# Fitting an antibody to a lipocalin-like protein

How can an antibody grip a surface where opposite charges sit among small nonpolar patches? Burying a charge costs it its water, so a binder must offer polar partners while fitting closely against strands and loops. That is the problem posed by this lipocalin-like domain-containing protein from the Pseudomonas fluorescens group.

Target sequence: MKLTNPSQTLKPLVCELIGAWRLIEYSVVPLSSPTKHHPLGTRPEGLIIYEQHFMAVHIAGNPLATTAIARQPMAYSGHYTYDERNAVITHHIQLSTYEAWANTDQCRHISIEGNRLQLRSVNPITQDDQAVHATLVWEKQA

Starting antibody variable domains: VH: QVQLVESGAEVKKPGSSVKVSCKASGGTFNKYTISWVRQAPGRGLEWMGRFIPLYDRANYAQNFPGRVTITADKSTSTVYMELRSLTSDDTAVYYCARAKLFSALDVWGQGTMVTVSS VL: AIRMTQSPSTLSASVGDRVTITCRASQTVGISLAWYQQKPGKAPKLLIYDAVVLESGVPSRFSGSGSGTEFTLTISSLQPDDFATYYCQQYFGNYPRTFGQGTRLEIK

A model of the two together, with the target as the first chain:
Amino acid sequence: MKLTNPSQTLKPLVCELIGAWRLIEYSVVPLSSPTKHHPLGTRPEGLIIYEQHFMAVHIAGNPLATTAIARQPMAYSGHYTYDERNAVITHHIQLSTYEAWANTDQCRHISIEGNRLQLRSVNPITQDDQAVHATLVWEKQA
Amino acid sequence: QVQLVESGAEVKKPGSSVKVSCKASGGTFNKYTISWVRQAPGRGLEWMGRFIPLYDRANYAQNFPGRVTITADKSTSTVYMELRSLTSDDTAVYYCARAKLFSALDVWGQGTMVTVSS
Amino acid sequence: AIRMTQSPSTLSASVGDRVTITCRASQTVGISLAWYQQKPGKAPKLLIYDAVVLESGVPSRFSGSGSGTEFTLTISSLQPDDFATYYCQQYFGNYPRTFGQGTRLEIK
């Protein structure tokens, strides 16, 4: 349930973001081959947490995935900023199990409707020397 | 397997209202949104708004201020679009179409012709 | 609202031709862009979604490309069944959905 009048109390989208979210879909579309793949299968497992100043994410790997990055767990944390006008959330990553992302900014296009959150790569990301667009869909856990 | 079936053609007078129905079958009603898209003769497609059954909520395009209401009856898997204060500029085919929450319109109804004439 | 502008508005071509249709957004829509085909008297049909992904059952001669503000639909070898009007549409974020004005592909 939404707050009674989010425009009068808090910025609606930032307020809706705070909390814990369970991963329900992970898909990629490689730039070299425009076919959608689900590297973590039909039942991906992950948790992303946003609090007022920090975010943290942990995504379980799939040992059977065809890419090395998807075979390993992915966990990272840091600060974040939100550009509501352009629908961009930027993860200012401090710690990452994927070393290439430590101390980097990772921008995501964000959509929130009800208890669903979609995070989509703004720029292609590199997975095993291949550029892809990634889409993650999350469900709020209370 | 999935189908969207719209109500039949309508002829209306200026100033009146029209209510078009869209019955969804062969799928899970709550998994999808239902959008309404209209097309005047010889013209392009114009998104009017959508209904989100999971949250019992509608969103509207800004170029129909106060004239469009989109509602649903979940027990019959039917979405309704009502357009009020009709003018001859509202003569068009009215389509319903479905999409997952953050996605494209993958299934379309057959269209309902609404003619507004004096 | 996010304005979508297609070019050209009308395109004349022959069977076997390679054709391209361009869609430009007034601001970034990421990859949240679809292409539809519409034949006279028929409802639109989804061809391409997420800018590049081919909808099931759509012939492989159709392809999409682009991200951000510039997108292209390509038909590699035009068939008689492909003479139709084509629309792009954005579904970015929580913005109201908008269509391009359409591109009518005609027999030369």
């Amino acid at each position: 349930m939404k707050l009674t009048n989010p425009s009068q109390t808090l910025k609606p989208l930032v307020c809706e973001l705070i909390g814990a979210w369970r991963l329900i879909e992970y898909s990629v579309v490689p730039l070299s081959s425009p076919t959608k793949h689900h590297p973590l299968g039909t039942r991906p497992e992950g948790l992303i947490i946003y609090e007022q100043h920090f975010m943290a994410v942990h995504i379980a790997g799939n040992p059977l995935a065809t890419t090395a990055i998807a075979r390993q767990p992915m966990a990272y944390s840091g600060h974040y900023t939100y550009d509501e006008r352009n629908a961009v959330i930027t993860h200012h990553i401090q710690l990452s199990t994927y070393e290439a992302w430590a101390n980097t900014d990772q921008c995501r296009h964000i959509s929130i409707e009800g208890n669903r959150l979609q995070l989509r790569s703004v720029n292609p990301i590199t997975q095993d020397d291949q550029a892809v667009h990634a889409t993650l869909v999350w469900e709020k856990q209370a | 397997q999935v189908q969207l079936v719209e109500s039949g053609a309508e002829v209306k007078k200026p100033g009146s209202s029209v209510k078009v129905s869209c019955k969804a079958s062969g799928g899970t009603f709550n998994k999808y949104t239902i959008s309404w898209v209209r097309q005047a003769p010889g013209r392009g497609l114009e998104w009017m708004g959508r209904f989100i059954p999971l949250y019992d909520r509608a969103n509207y395009a800004q170029n129909f201020p106060g004239r469009v209401t989109i509602t649903a009856d979940k027990s019959t898997s039917t979405v309704y679009m009502e357009l009020r204060s009709l003018t001859s500029d509202d003569t068009a085919v009215y389509y319903c179409a479905r999409a997952k929450l953050f996605s494209a319109l993958d299934v379309w109804g057959q269209g309902t012709m609404v003619t507004v004439s004096s | 609202a996010i304005r979508m502008t297609q070019s050209p508005s009308t395109l004349s071509a022959s069977v076997g031709d390679r054709v391209t249709i361009t869609c430009r957004a007034s601001q970034t829509v990421g990859i949240s862009l679809a292409w539809y085909q519409q034949k006279p008297g028929k409802a639109p049909k989804l061809l391409i979604y997420d800018a590049v992904v081919l909808e099931s059952g759509v012939p492989s001669r159709f392809s999409g490309s682009g991200s951000g503000t510039e997108f292209t639909l390509t038909i590699s070898s035009l068939q008689p069944d492909d003479f139709a009007t084509y629309y792009c549409q954005q579904y970015f974020g929580n913005y109201p959905r908008t269509f391009g004005q359409g591109t009518r592909l005609e027999i030369k």

Numbering is sequential along each chain. Antibody residues are marked heavy-chain or light-chain; all others belong to the target. Every structure and binding effect here is computed, not measured. Each mutant is compared with the baseline, the best design so far.

## Mutant 1

What happens on changing heavy-chain arginine 57 to glycine, heavy-chain leucine 101 to phenylalanine and light-chain isoleucine 31 to valine? The arginine pairs with Glu113, the leucine touches Glu113 and Arg116, and the isoleucine touches Arg120 and His133.

Result: The predicted effect is negative. No reliable binding arrangement emerges, and no single mutation can be blamed.

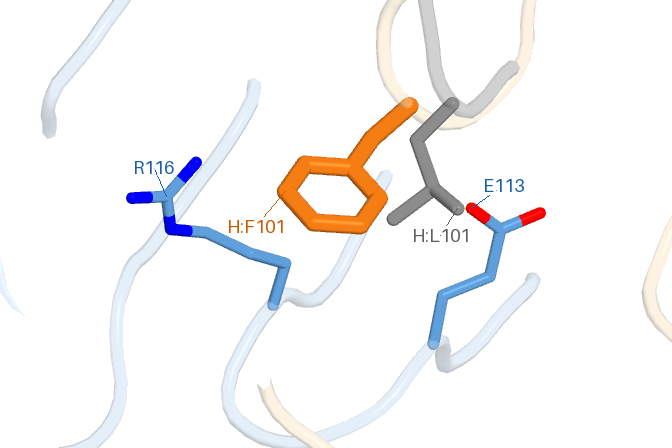
Heavy-chain leucine 101 to phenylalanine near Glu113 and Arg116, with the old side chain gray, the new one orange and target residues blue. In every panel, a dashed line is a polar contact in that particular model; the description keeps to bonds found in a majority of the models.

## Mutant 2

Consider heavy-chain arginine 57 to tyrosine, light-chain glycine 30 to aspartate and light-chain isoleucine 31 to leucine. The original residues respectively pair with Glu113, graze His109 and contact Arg120 and His133. How does this combination fare?

Result: It is predicted to be severely damaging. The antibody's placement becomes uncertain; lost charge pairing or altered shape could contribute.

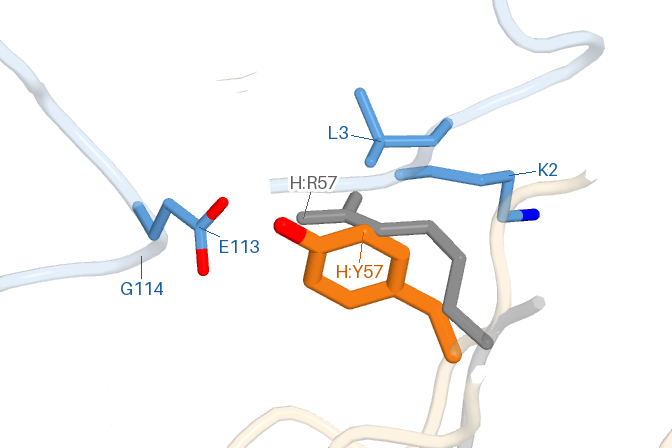
Heavy-chain arginine 57 to tyrosine, with Glu113 and Gly114.

## Mutant 3

Heavy-chain Asn59 only brushes Glu113. What follows from changing asparagine 59 to aspartate?

Result: The predicted effect is strongly negative, leaving no dependable model of the complex. The shape hardly changes, so repulsion between the new carboxylate and Glu113 is a likely cause.

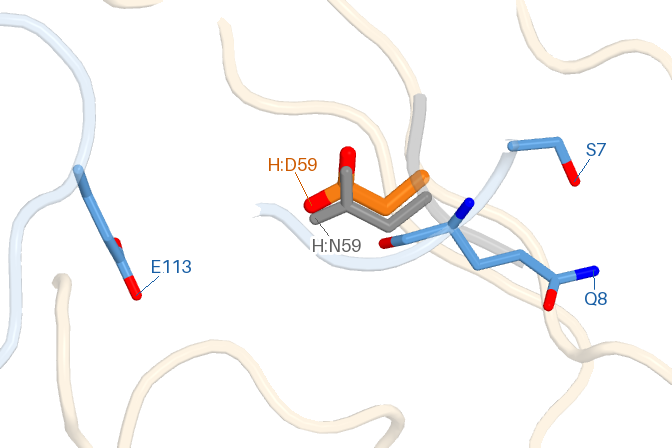
Heavy-chain asparagine 59 to aspartate, with Ser7, Gln8 and Glu113.

## Mutant 4

Light-chain Asn94, in CDR-L3, hydrogen-bonds to the Ile112 backbone. What does asparagine 94 to tyrosine do?

Result: This mutation is predicted to be highly damaging. The complex is poorly defined, perhaps because the ring cannot fit where the compact amide sits.

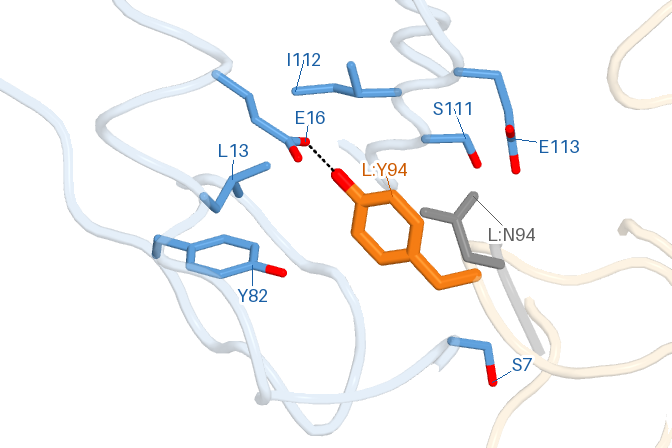
Light-chain asparagine 94 to tyrosine, with Tyr82, Ser111 and Ile112.

## Mutant 5

What about heavy-chain tyrosine 55 to methionine, light-chain glycine 30 to serine and light-chain serine 32 to threonine? The tyrosine lies against Glu113 and Gly114 and hydrogen-bonds to Asn115. The glycine grazes His109, and the serine hydrogen-bonds to Arg120.

Result: Together, their predicted effect is strongly negative. Without a trustworthy structure, the cause remains unresolved.

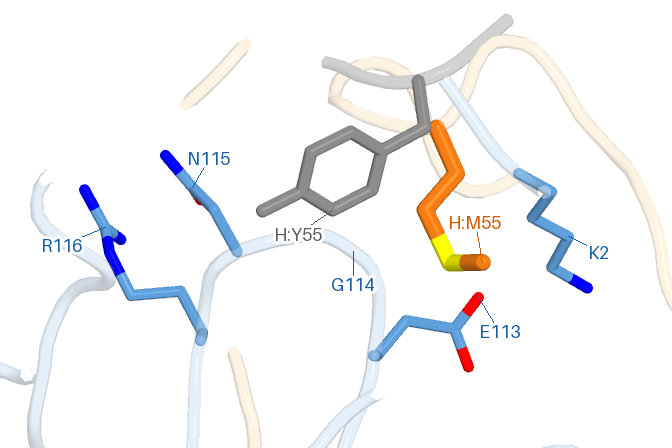
Heavy-chain tyrosine 55 to methionine, overlaid on the baseline's pose, with Glu113, Gly114 and Asn115.

## Mutant 6

Light-chain Val52, in CDR-L2, rests against Pro34 in a target loop. How does valine 52 to isoleucine compare?

Result: It is predicted to be advantageous and becomes the baseline. The isoleucine reaches Val29 as well as Pro34, probably covering this nonpolar patch more fully. Light-chain Thr28 and Phe92 gain contact with Asn86, while light-chain Asp50 loses its salt bridge to Lys36.

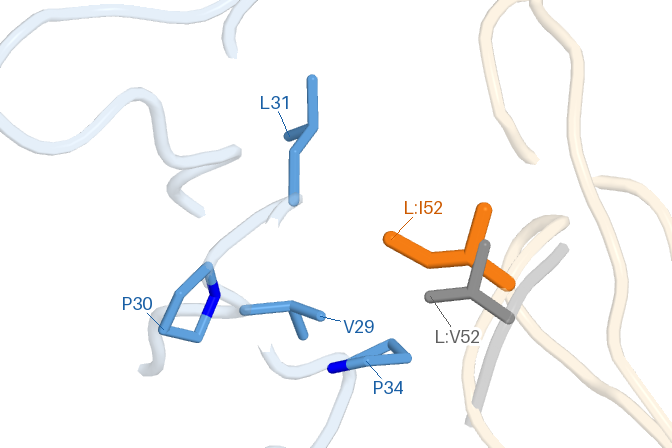
Light-chain valine 52 to isoleucine, with Val29 and Pro34.

## Mutant 7

Heavy-chain Tyr55, in CDR-H2, lies against Glu113 and Gly114. What comes of tyrosine 55 to asparagine?

Result: The predicted effect is strongly positive, and this is the new baseline. The asparagine hydrogen-bonds to Glu113. Heavy-chain Leu54 now meets Arg116 and heavy-chain Phe102 meets Leu117, although heavy-chain Arg57 loses its salt bridge to Glu113. A smaller polar residue may let the neighboring loops settle closer.

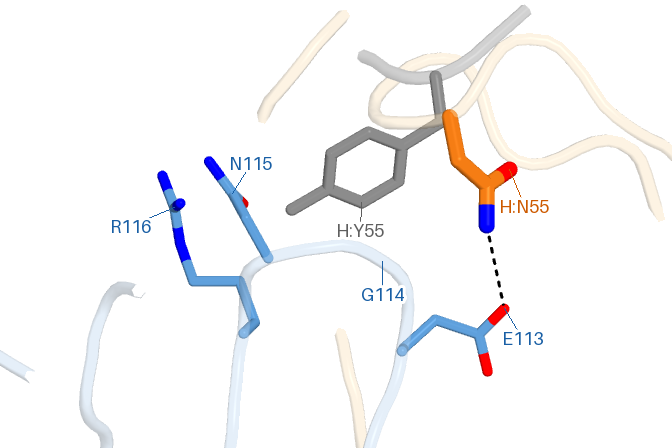
Heavy-chain tyrosine 55 to asparagine, with Glu113 and Gly114.

## Mutant 8

Light-chain Gly30, in CDR-L1, makes only glancing contact with His109. What is the effect of glycine 30 to phenylalanine?

Result: The change is predicted to be severely damaging, even though the ring contacts His109, Arg120, Val122 and His133. Those contacts do not explain the outcome. Every mutant replacing this glycine fares poorly, so the loop may need its backbone freedom.

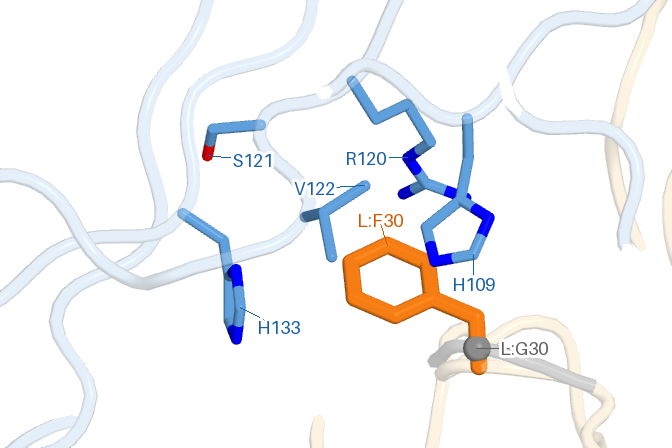
Light-chain glycine 30 to phenylalanine, with His109, Arg120, Val122 and His133.

## Mutant 9

Light-chain Ser32 now just skims Arg120. How does serine 32 to phenylalanine fare?

Result: A large negative effect is predicted, with no convincing placement of the antibody. Space beside Arg120 may be tight, which would also fit the earlier threonine mutant.

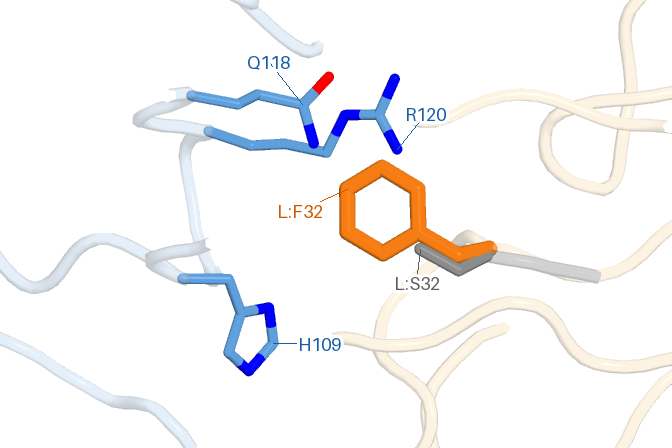
Light-chain serine 32 to phenylalanine, overlaid on the baseline's pose, with His109, Gln118 and Arg120.

## Mutant 10

Heavy-chain Leu54 leans on Arg116. What happens with leucine 54 to serine?

Result: The mutation is predicted to be tolerated, with little change, and the baseline stays. Serine hydrogen-bonds to the Asn115 backbone, which may offset the lost packing.

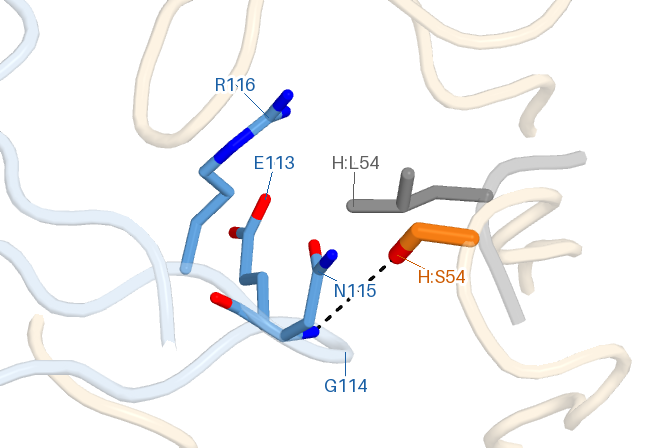
Heavy-chain leucine 54 to serine, with Asn115 and Arg116.

## Mutant 11

Heavy-chain Arg50 forms a salt bridge with Glu113. What does arginine 50 to serine do?

Result: The predicted effect is about neutral, so the baseline is kept. Serine makes no lasting contact, but light-chain Tyr95 trades its hydrogen bond to the Arg85 backbone for one to Glu113. The light-chain Gly93 backbone bonds to Ser111, and light-chain Asn94 releases Ile112. This rearrangement plausibly compensates.

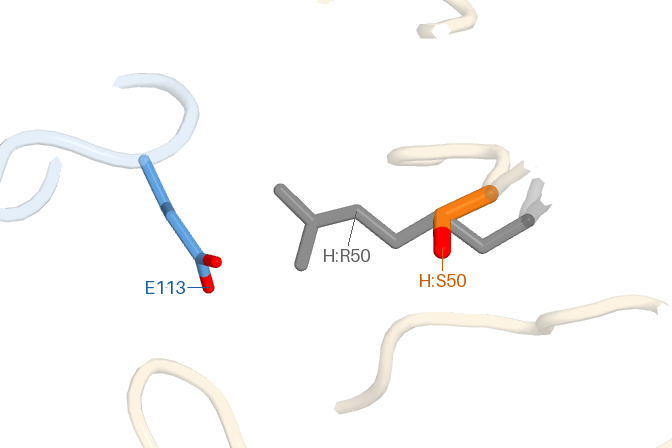
Heavy-chain arginine 50 to serine, with Glu113.

## Mutant 12

Heavy-chain Leu101, in CDR-H3, touches Glu113 and Arg116. How does leucine 101 to phenylalanine behave alone?

Result: It is predicted to be tolerated, without displacing the baseline. The ring keeps both contacts, suggesting that either hydrophobic residue serves. Heavy-chain Leu54 moves from Arg116 to Asn115.

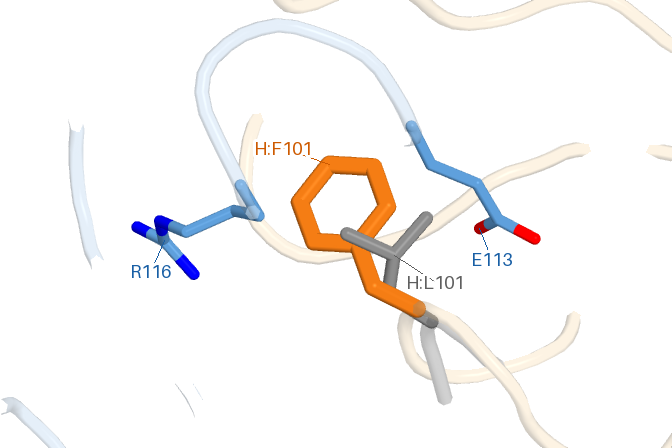
Heavy-chain leucine 101 to phenylalanine, with Glu113 and Arg116.

## Mutant 13

Heavy-chain Arg57 now has no persistent target contact. What follows from arginine 57 to glycine alone?

Result: The predicted effect is strongly negative. Glycine makes no steady contact either, but the antibody shifts: light-chain Ile52 leaves Val29 and light-chain Tyr95 meets Leu10. Direct contacts offer no explanation. The arginine may support its loop or supply useful charge, consistent with both earlier mutants lacking it.

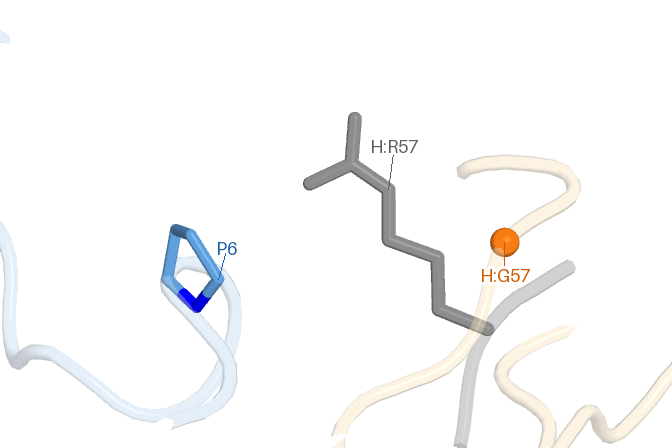
Heavy-chain arginine 57 to glycine, with Pro6.

## Mutant 14

Take heavy-chain aspartate 56 to serine, heavy-chain lysine 100 to glutamate and light-chain glycine 93 to proline. Neither heavy-chain residue holds a steady contact, and the glycine grazes Ser111. What do they do together?

Result: The combination is predicted to be advantageous and is carried forward. Proline nestles against Ala87, Ile110 and Ser111, while both heavy-chain positions still lack stable contacts. Heavy-chain Leu54 gains Gly114, and light-chain Asn94 switches its hydrogen bond from Ile112 to Tyr82. Proline may add packing and stiffen CDR-L3, but its contribution cannot be separated from the charge changes.

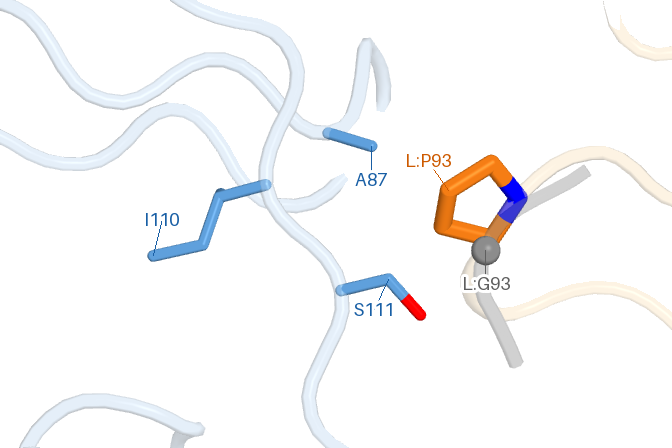
Light-chain glycine 93 to proline, with Ala87, Ile110 and Ser111.

## Mutant 15

Heavy-chain Phe102 spans Ser111, Ile112, Glu113, Arg116, Leu117 and Gln118, and its backbone hydrogen-bonds to Glu113. What about phenylalanine 102 to leucine?

Result: This is predicted to be highly damaging. Leucine keeps the backbone bond but loses Ile112, Arg116 and Leu117. A broad, flat ring probably covers these neighboring strands better than a branched chain can.

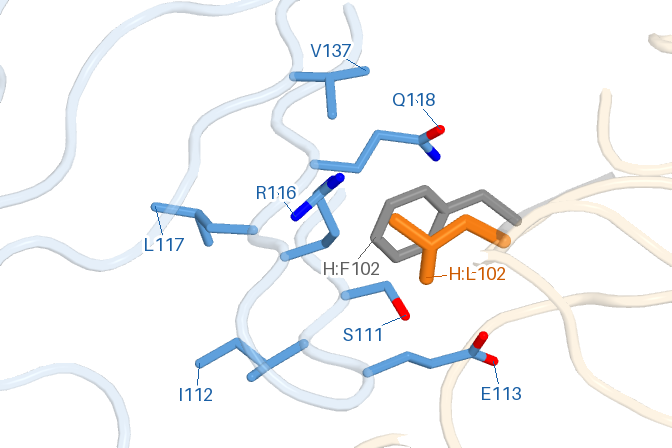
Heavy-chain phenylalanine 102 to leucine, with Ser111, Ile112, Glu113, Arg116, Leu117 and Gln118.

## Mutant 16

Light-chain Val53 sits against Val29. How does valine 53 to isoleucine compare?

Result: It is predicted to be tolerated, with no clear gain, and is not adopted. Isoleucine still touches only Val29, so its extra carbon apparently finds nothing new.

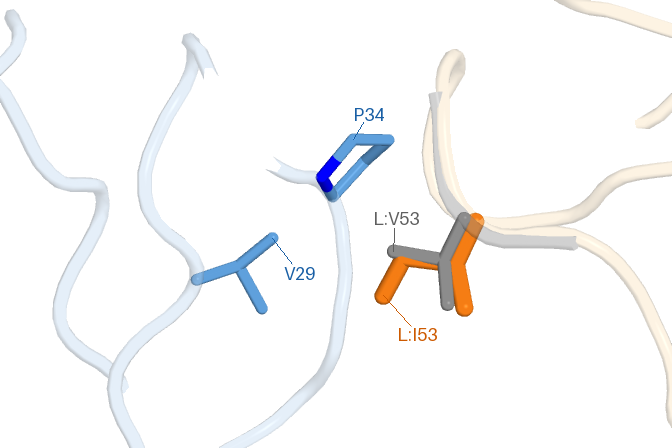
Light-chain valine 53 to isoleucine, with Val29 and Pro34.

## What this target wants

Mutant 14 is the best design, with a confidently modelled interface and a large predicted improvement over the start. It carries heavy-chain Asn55, Ser56 and Glu100, and light-chain Ile52 and Pro93.

Final sequences: VH: QVQLVESGAEVKKPGSSVKVSCKASGGTFNKYTISWVRQAPGRGLEWMGRFIPLNSRANYAQNFPGRVTITADKSTSTVYMELRSLTSDDTAVYYCARAELFSALDVWGQGTMVTVSS VL: AIRMTQSPSTLSASVGDRVTITCRASQTVGISLAWYQQKPGKAPKLLIYDAIVLESGVPSRFSGSGSGTEFTLTISSLQPDDFATYYCQQYFPNYPRTFGQGTRLEIK

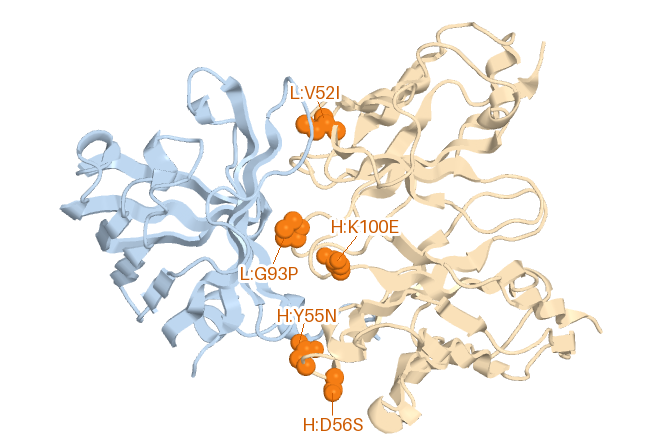
The final complex, with the target pale blue, the antibody pale orange and changed side chains as orange spheres.

The predictions favor an aromatic heavy-chain Phe102 across the strands from Ser111 to Gln118, with a small polar heavy-chain Asn55 beside Gly114. They favor light-chain Ile52 on Val29 and Pro34, and a compact light-chain Asn94 that can hydrogen-bond. Light-chain Pro93 fits near Ala87, though it is tested only in combination.

Charged partners complete the final model: heavy-chain Arg50 and light-chain Arg97 pair with Glu113, heavy-chain Arg57 with Glu16, and light-chain Asp50 with Arg120. Heavy-chain positions 50, 54 and 101 and light-chain position 53 allow some variation.

The predictions argue against removing heavy-chain Arg57, shrinking heavy-chain Phe102, placing an acid at heavy-chain position 59, or adding aromatic bulk at light-chain positions 30, 32 and 94.